Reading a nanobody interface with a carrier domain

The starting design is a nanobody that sits against a largely helical face of its target, a carrier domain-containing protein.

Target sequence: MGLDTVELVICIEKEFAIHIADQDAAQIFTVGQLCAYIELCQFTAHGFAVASQDSIYRRVVQILVGEFGIPAKKINRSARFIDDLGLD

Starting nanobody: QVQLQESGGGLVQAGGSLRLSCAASGTISSIILDGWYRQAPGKQREWVAGITDNGAARYADFVKGRFTISRDNAKNTVFLQMNSLKPEDTAVYYCNRRDLNEPGYADPWGKGTQVTVSS

Structure prediction before any mutation:
Amino acid sequence: MGLDTVELVICIEKEFAIHIADQDAAQIFTVGQLCAYIELCQFTAHGFAVASQDSIYRRVVQILVGEFGIPAKKINRSARFIDDLGLD
Amino acid sequence: QVQLQESGGGLVQAGGSLRLSCAASGTISSIILDGWYRQAPGKQREWVAGITDNGAARYADFVKGRFTISRDNAKNTVFLQMNSLKPEDTAVYYCNRRDLNEPGYADPWGKGTQVTVSS
Repeated sequence: MGLDTVELVICIEKEFAIHIADQDAAQIFTVGQLCAYIELCQFTAHGFAVASQDSIYRRVVQILVGEFGIPAKKINRSARFIDDLGLD
Repeated sequence: QVQLQESGGGLVQAGGSLRLSCAASGTISSIILDGWYRQAPGKQREWVAGITDNGAARYADFVKGRFTISRDNAKNTVFLQMNSLKPEDTAVYYCNRRDLNEPGYADPWGKGTQVTVSS
């Protein structure tokens, strides 16, 4: 896991108040996969999804744009963090 | 829209097992999160278990290791193996499958499958 991806995991954990186990992080390659994992964590913690899927997506995009300087136009749910968005 | 069909419910004695299936028609590459839910008469629908397309699985606390969610991507099917069933597990069980790109539009509920656990 490179420096950018470690920093991304930390930002996501803080934003959503979740813990992402290393083995799970190693299997998350796209923006959409990250959003699905976050939603799953909300069900686990609360029995329901606290934030809507769209709200989760927008908050993830804000982190990618704001903390990593990624142009918003490159970001979609199918985008791969390394191959498409250039993290690491 | 994806059409969902739950199956595998029935009447079972306490302590018994059932295996629920949820088949979906539609594009399997679009489904990124699957969930099982249940609703008993007079109660709100509650989340039971979920699994992502890459296999991360989580369970509600009341499951206590008795249920296992799994998916078969080749068959576009998600399963719920239910062991050590209790009368309080009696409910209609629903699956829900989340589309990658279309929040809300690809999340239809199935018709459900009745699970009845007798003492």

Numbering is sequential along each chain and follows no antibody scheme. The binder's CDR1 lies along the target helix spanning Gly32 to Thr44, while framework Tyr37 and Trp47 cover target Phe43. In CDR2, Arg58 forms a salt bridge with target Asp24. In CDR3, Arg98 forms another with target Glu39, and Leu100 and Pro103 reach target Arg77.

Every structure and outcome here is computed, not measured. Each variant is made from the best design so far, the incumbent, and compared with it.

Q: What is the expected binding outcome of G50A/T52W?

A: Probably much weaker binding, so the starting design stays. In the binder's CDR2, Gly50 and Thr52 graze target Leu40, with Thr52 also near Ala36 and Tyr37. The variant cannot be placed reliably. Tryptophan may be too bulky so close to the helix, though the pair does not isolate it.

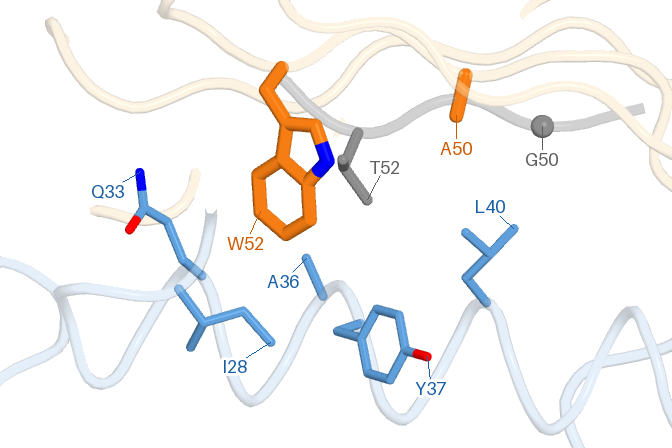
T52W and G50A near target Ala36, Tyr37 and Leu40, with old side chains gray, new ones orange and target residues blue. Each close-up shows one of several predicted models, with close polar atoms joined by dashes; some don't hold up in repeat predictions, and the text doesn't count them.

Q: Is L33K/A56I/L100I likely to strengthen binding?

A: No, it is probably neutral, and is not kept. Lys33 in CDR1 gains a salt bridge to target Glu39 but gives up Leu40. Ile56 in CDR2 extends alanine's contact with target Tyr37 to Asp24, Gln27 and Ile28. Ile100 keeps target Arg77 but loses Gly32. Gains and losses may cancel.

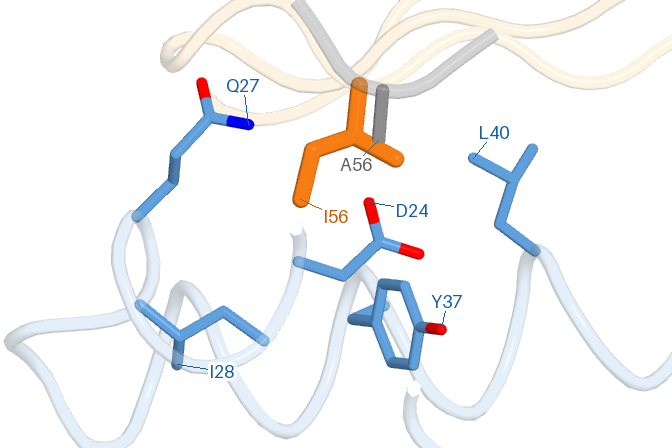
A56I beside target Asp24, Gln27, Ile28 and Tyr37.

Q: Is N54D/P103Y predicted to enhance affinity, reduce it or be neutral?

A: The prediction is a large reduction, and the incumbent stands. Binder Asn54 hydrogen-bonds to the backbone of target Gln27, and binder Pro103 rests against target Gln53 and Arg77. No dependable pose emerges for the variant. Aspartate cannot donate that hydrogen bond, and tyrosine is far larger than proline, so either could be responsible.

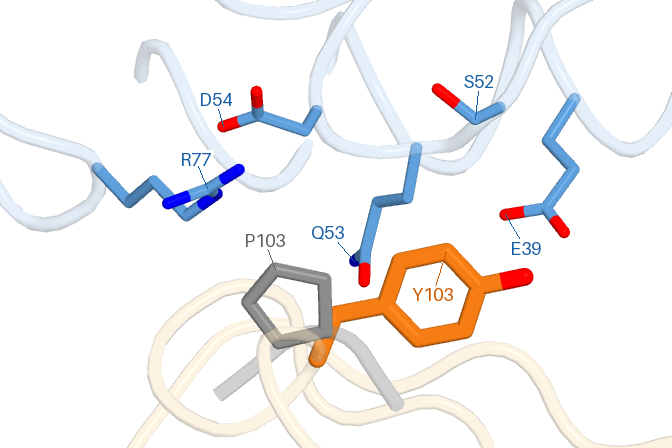
P103Y laid onto the earlier pose, near target Gln53 and Arg77.

Q: What does G50E/R58K/L100A do to modelled binding?

A: It impairs it severely and is dropped. In the incumbent, Arg58 bonds to target Asp24 and Tyr37, and Leu100 touches target Gly32 and Arg77. The variant's placement is uncertain. Glutamate at binder position 50 would put a charge beside nonpolar target Leu40, a plausible cost, but the three mutations cannot be separated.

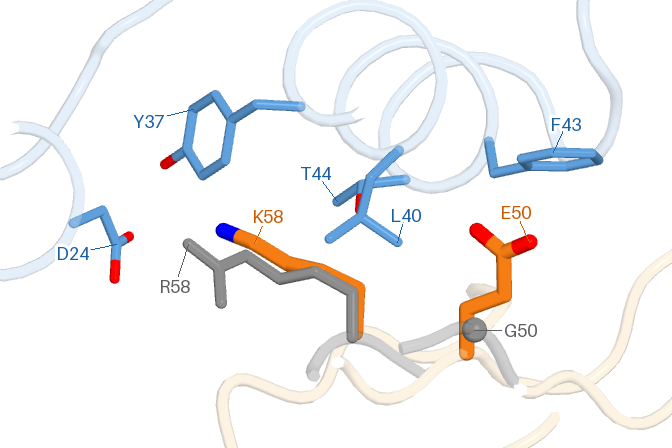
R58K and G50E near target Asp24, Tyr37 and Leu40.

Q: What outcome is expected from L33Y/D53E/Y59I?

A: Probably greatly diminished binding, so nothing carries forward. Binder Tyr33 keeps leucine's contacts, hydrogen-bonds to target Glu39 and reaches Phe43. In CDR2, however, positions 53 and 59 lose their faint contacts with target Gln33 and Thr44. Binder Ile32 also slips off target Gly32 and Gln33, and binder Asn54 stops nestling against Gln27. A new hydrogen bond does not guarantee a better interface.

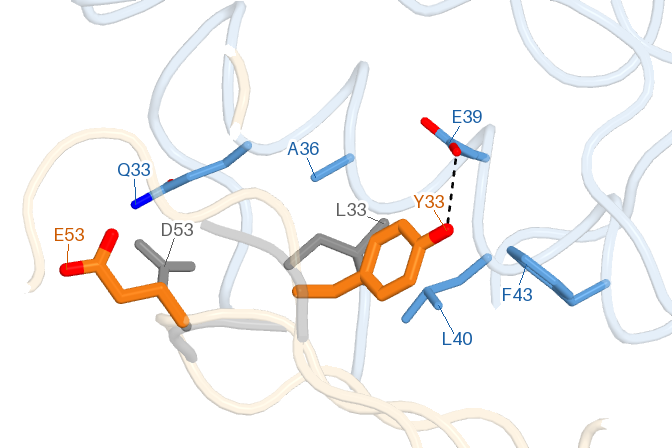
L33Y and D53E with target Gln33, Glu39, Leu40 and Phe43.

Q: Is L33I/A56I/R98K likely to strengthen binding?

A: Yes, likely, and it becomes the incumbent. Binder Ile33 trades target Leu40 for Ala36, Ile56 again spreads across target Asp24, Gln27, Ile28 and Tyr37, and Lys98 keeps the Glu39 salt bridge while lying against that residue. In CDR1, Ile32 loses its contacts as Ile31 meets target Gly32 and Arg77. The fuller contact at position 56 may help, but it also appeared in a neutral variant, so the credit goes to the combination.

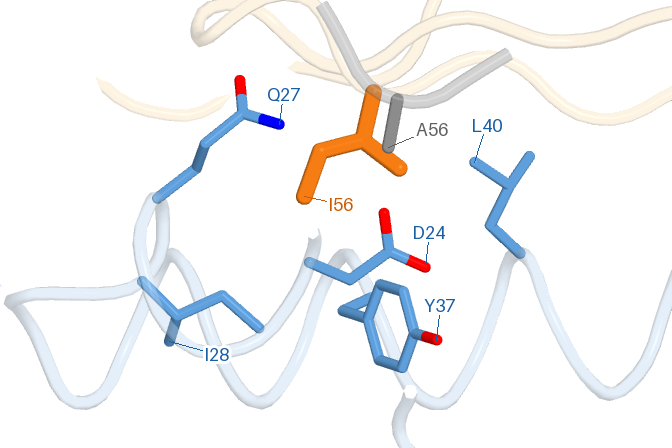
A56I among target Asp24, Gln27, Ile28 and Tyr37.

Q: How would the prediction classify R58K/P103L?

A: As affinity-enhancing, and both mutations carry forward. Binder Lys58 retains the salt bridge to target Asp24 and contact with Tyr37 and Leu40, adding Cys41 but losing arginine's hydrogen bond to Tyr37. Binder position 103 only brushes target Asp54 and Arg77, before and after, and binder Leu100 loses a backbone hydrogen bond to Arg77. These contacts do not readily explain the gain.

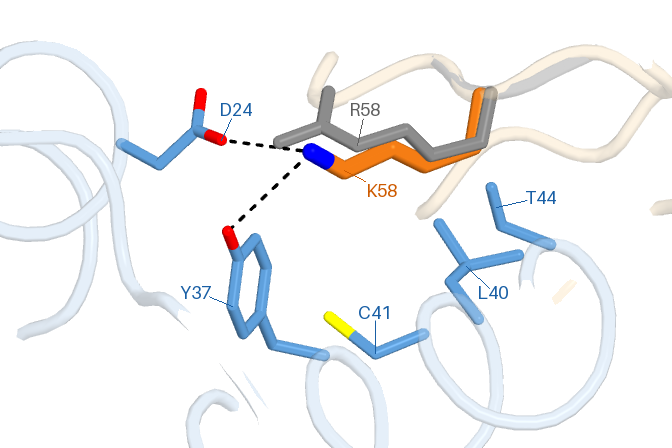
R58K with target Asp24, Tyr37, Leu40 and Cys41.

Q: What does D53S/N101L do to predicted binding?

A: It enhances it, giving a new incumbent. Binder position 53 has no lasting target contact as either residue. In CDR3, Leu101 lightly touches target Arg77 and Ser78, where asparagine made no consistent contact. Removing a negative charge near an acidic target might help, but the contacts reveal little.

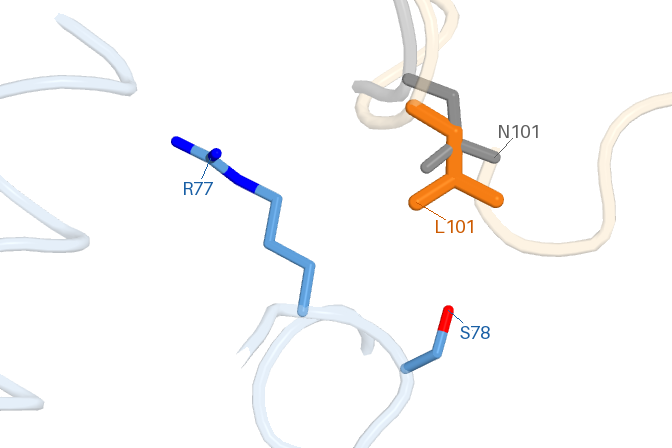
N101L near target Arg77 and Ser78.

Q: What is the expected outcome of I31F/I56V/K98R?

A: Probably far weaker binding, and the incumbent remains. The binder adopts a different pose. Its position 31 moves from target Gly32 and Arg77 to Ala36, Tyr37 and Leu40. Val56 leaves isoleucine's patch around target Ile28 for Thr44, and Arg98 only skims Glu39, without the salt bridge. The aromatic ring may favor another seating, though no single mutation can be blamed.

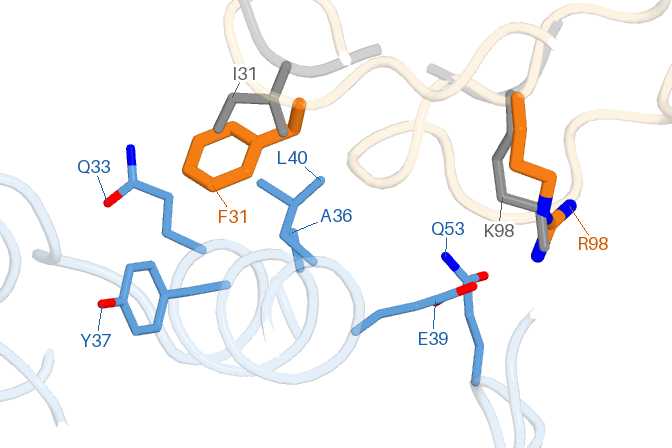
I31F and K98R near target Ala36, Tyr37, Glu39 and Leu40, with the old binder laid onto the new pose.

Q: Is I33T/N54D likely to strengthen binding?

A: No, it probably weakens it greatly, and is set aside. In the incumbent, Ile33 now spans target Ala36, Glu39 and Leu40, whereas the smaller threonine reaches only Ala36. Binder Asp54 exchanges asparagine's hydrogen bond to the target Gln27 backbone for one to Gln33. Both losses could matter, and N54D has now appeared in two poor variants.

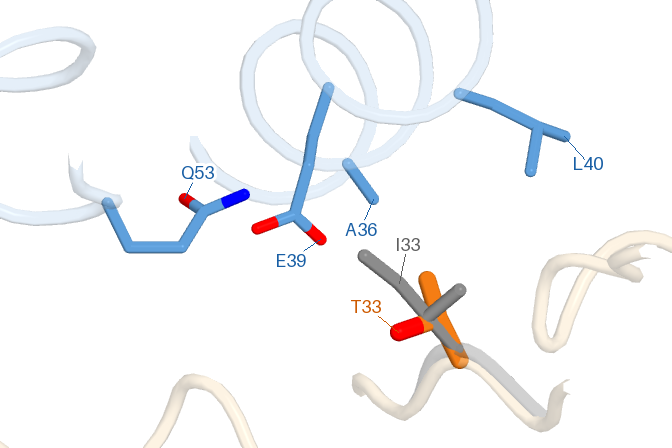
I33T beside target Ala36, Glu39 and Leu40.

Q: Is I33N/I51W predicted to be affinity-enhancing, affinity-reducing or neutral?

A: Strongly affinity-reducing in the model, so it is not adopted. Binder Ile33 covers target Ala36, Glu39 and Leu40, while Ile51 in CDR2 scarcely meets Leu40. The variant has no trustworthy pose. Short, polar asparagine probably covers that patch poorly, and tryptophan may disturb the binder's own packing.

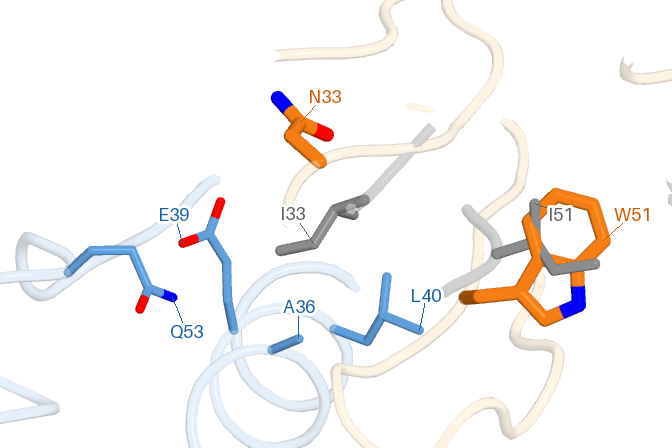
I33N and I51W laid onto the earlier pose, near target Ala36, Glu39 and Leu40.

Q: What does T52W/I56S do to computed binding?

A: It impairs it sharply, and the incumbent holds. Binder Thr52 fits against target Ala36 and Leu40, and Ile56 fills the patch by target Ile28 and Tyr37. No convincing complex is found for the variant. Tryptophan may again crowd the helix, while serine offers little nonpolar surface.

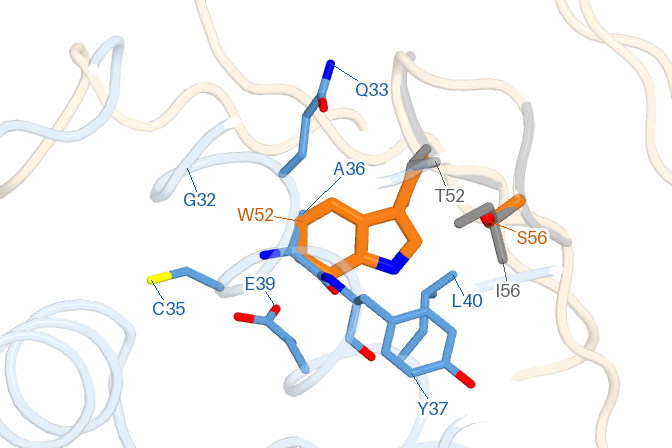
T52W and I56S laid onto the earlier pose, near target Ala36, Tyr37 and Leu40.

Q: What binding outcome is expected for I56Y/K98G?

A: Probably a steep decline, so neither mutation is kept. The variant's position on the target is unresolved. Glycine cannot replace binder Lys98's salt bridge to target Glu39, and tyrosine may be too large for the space Ile56 occupies by target Ile28 and Tyr37.

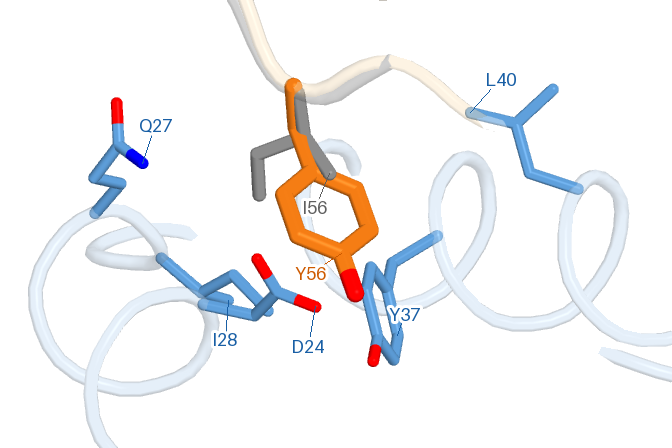
I56Y laid onto the earlier pose, beside target Asp24, Gln27, Ile28 and Tyr37.

Q: Is I51P/L103F likely to strengthen binding?

A: No, it probably weakens it a great deal, leaving the incumbent in place. Binder Ile51 hardly reaches target Leu40, and Leu103 now leans on target Gln53. The variant yields no reliable arrangement. Proline may distort the strand entering CDR2, and this second aromatic residue at position 103 may fit poorly.

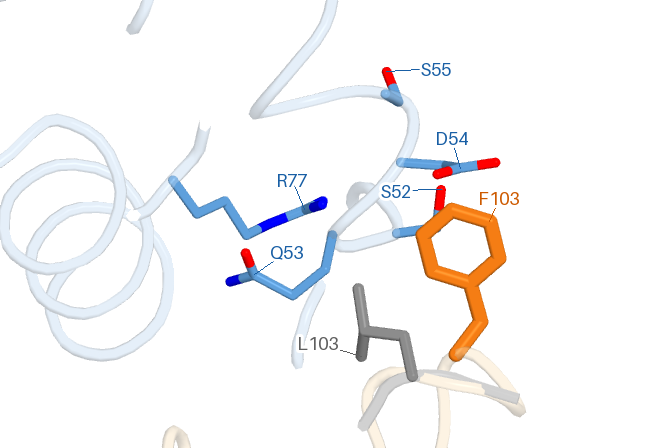
L103F laid onto the earlier pose, near target Gln53 and Arg77.

Q: How does the prediction classify K58R/K98R?

A: As affinity-reducing, though less drastically, so the lysines stay. Both binder arginines preserve the salt bridges to target Asp24 and Glu39, and Arg58 even regains its hydrogen bond to target Tyr37. The contacts do not account for the decline. Still, it agrees with the earlier gains from variants that introduced these lysines.

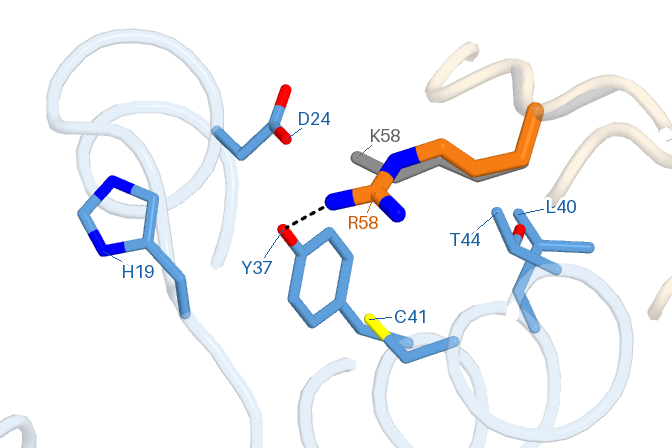
K58R with target Asp24, Tyr37 and Leu40.

Q: What does G50A/Y59G do to predicted binding?

A: It leaves it about unchanged and is not kept. Binder Ala50 sits more firmly against target Leu40 than glycine does, position 59 remains marginal at target Thr44, and binder Lys58 gains contact with Thr44. Alanine seems tolerated here, which points toward tryptophan as the trouble in G50A/T52W.

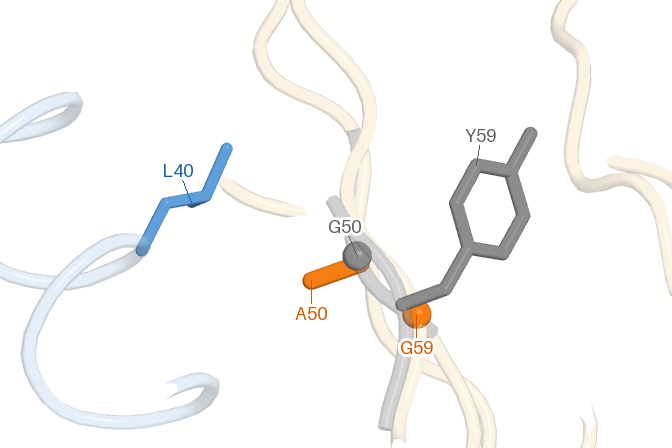
G50A and Y59G, with target Leu40.

The best design overall carries L33I/D53S/A56I/R58K/R98K/N101L/P103L. It is predicted to bind far better than the start, with a confidently modelled interface.

Final nanobody: QVQLQESGGGLVQAGGSLRLSCAASGTISSIIIDGWYRQAPGKQREWVAGITSNGIAKYADFVKGRFTISRDNAKNTVFLQMNSLKPEDTAVYYCNRKDLLELGYADPWGKGTQVTVSS

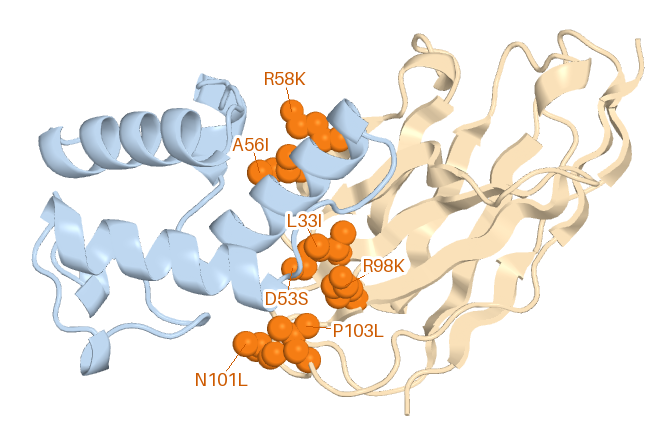
The final complex, with the target pale blue, the binder pale orange and side chains that differ from the start as orange spheres.

What does this target want from a binder? The predictions favor moderately sized nonpolar side chains along its helical face: binder Ile33 over target Ala36, Glu39 and Leu40, and Ile56 by target Ile28 and Tyr37, with compact Thr52 against the helix. They favor positive charges opposite target Asp24 and Glu39, with lysines at binder positions 58 and 98 preferred as a pair to arginines. Binder Asn54 supplies a hydrogen bond to the target Gln27 backbone. The binder's framework Tyr37 and Trp47, never varied, cover target Phe43, while its Ile31, Leu100 and Leu103 extend the interface to target Arg77, Cys35 and Gln53.

The predictions disfavor variants with aromatic residues at binder positions 31, 33, 51, 52, 56 or 103, short polar residues at 33 or 56, acids at 50 or 54, proline at 51, or glycine at 98. Because every mutation came with others, these are patterns across combinations rather than isolated effects.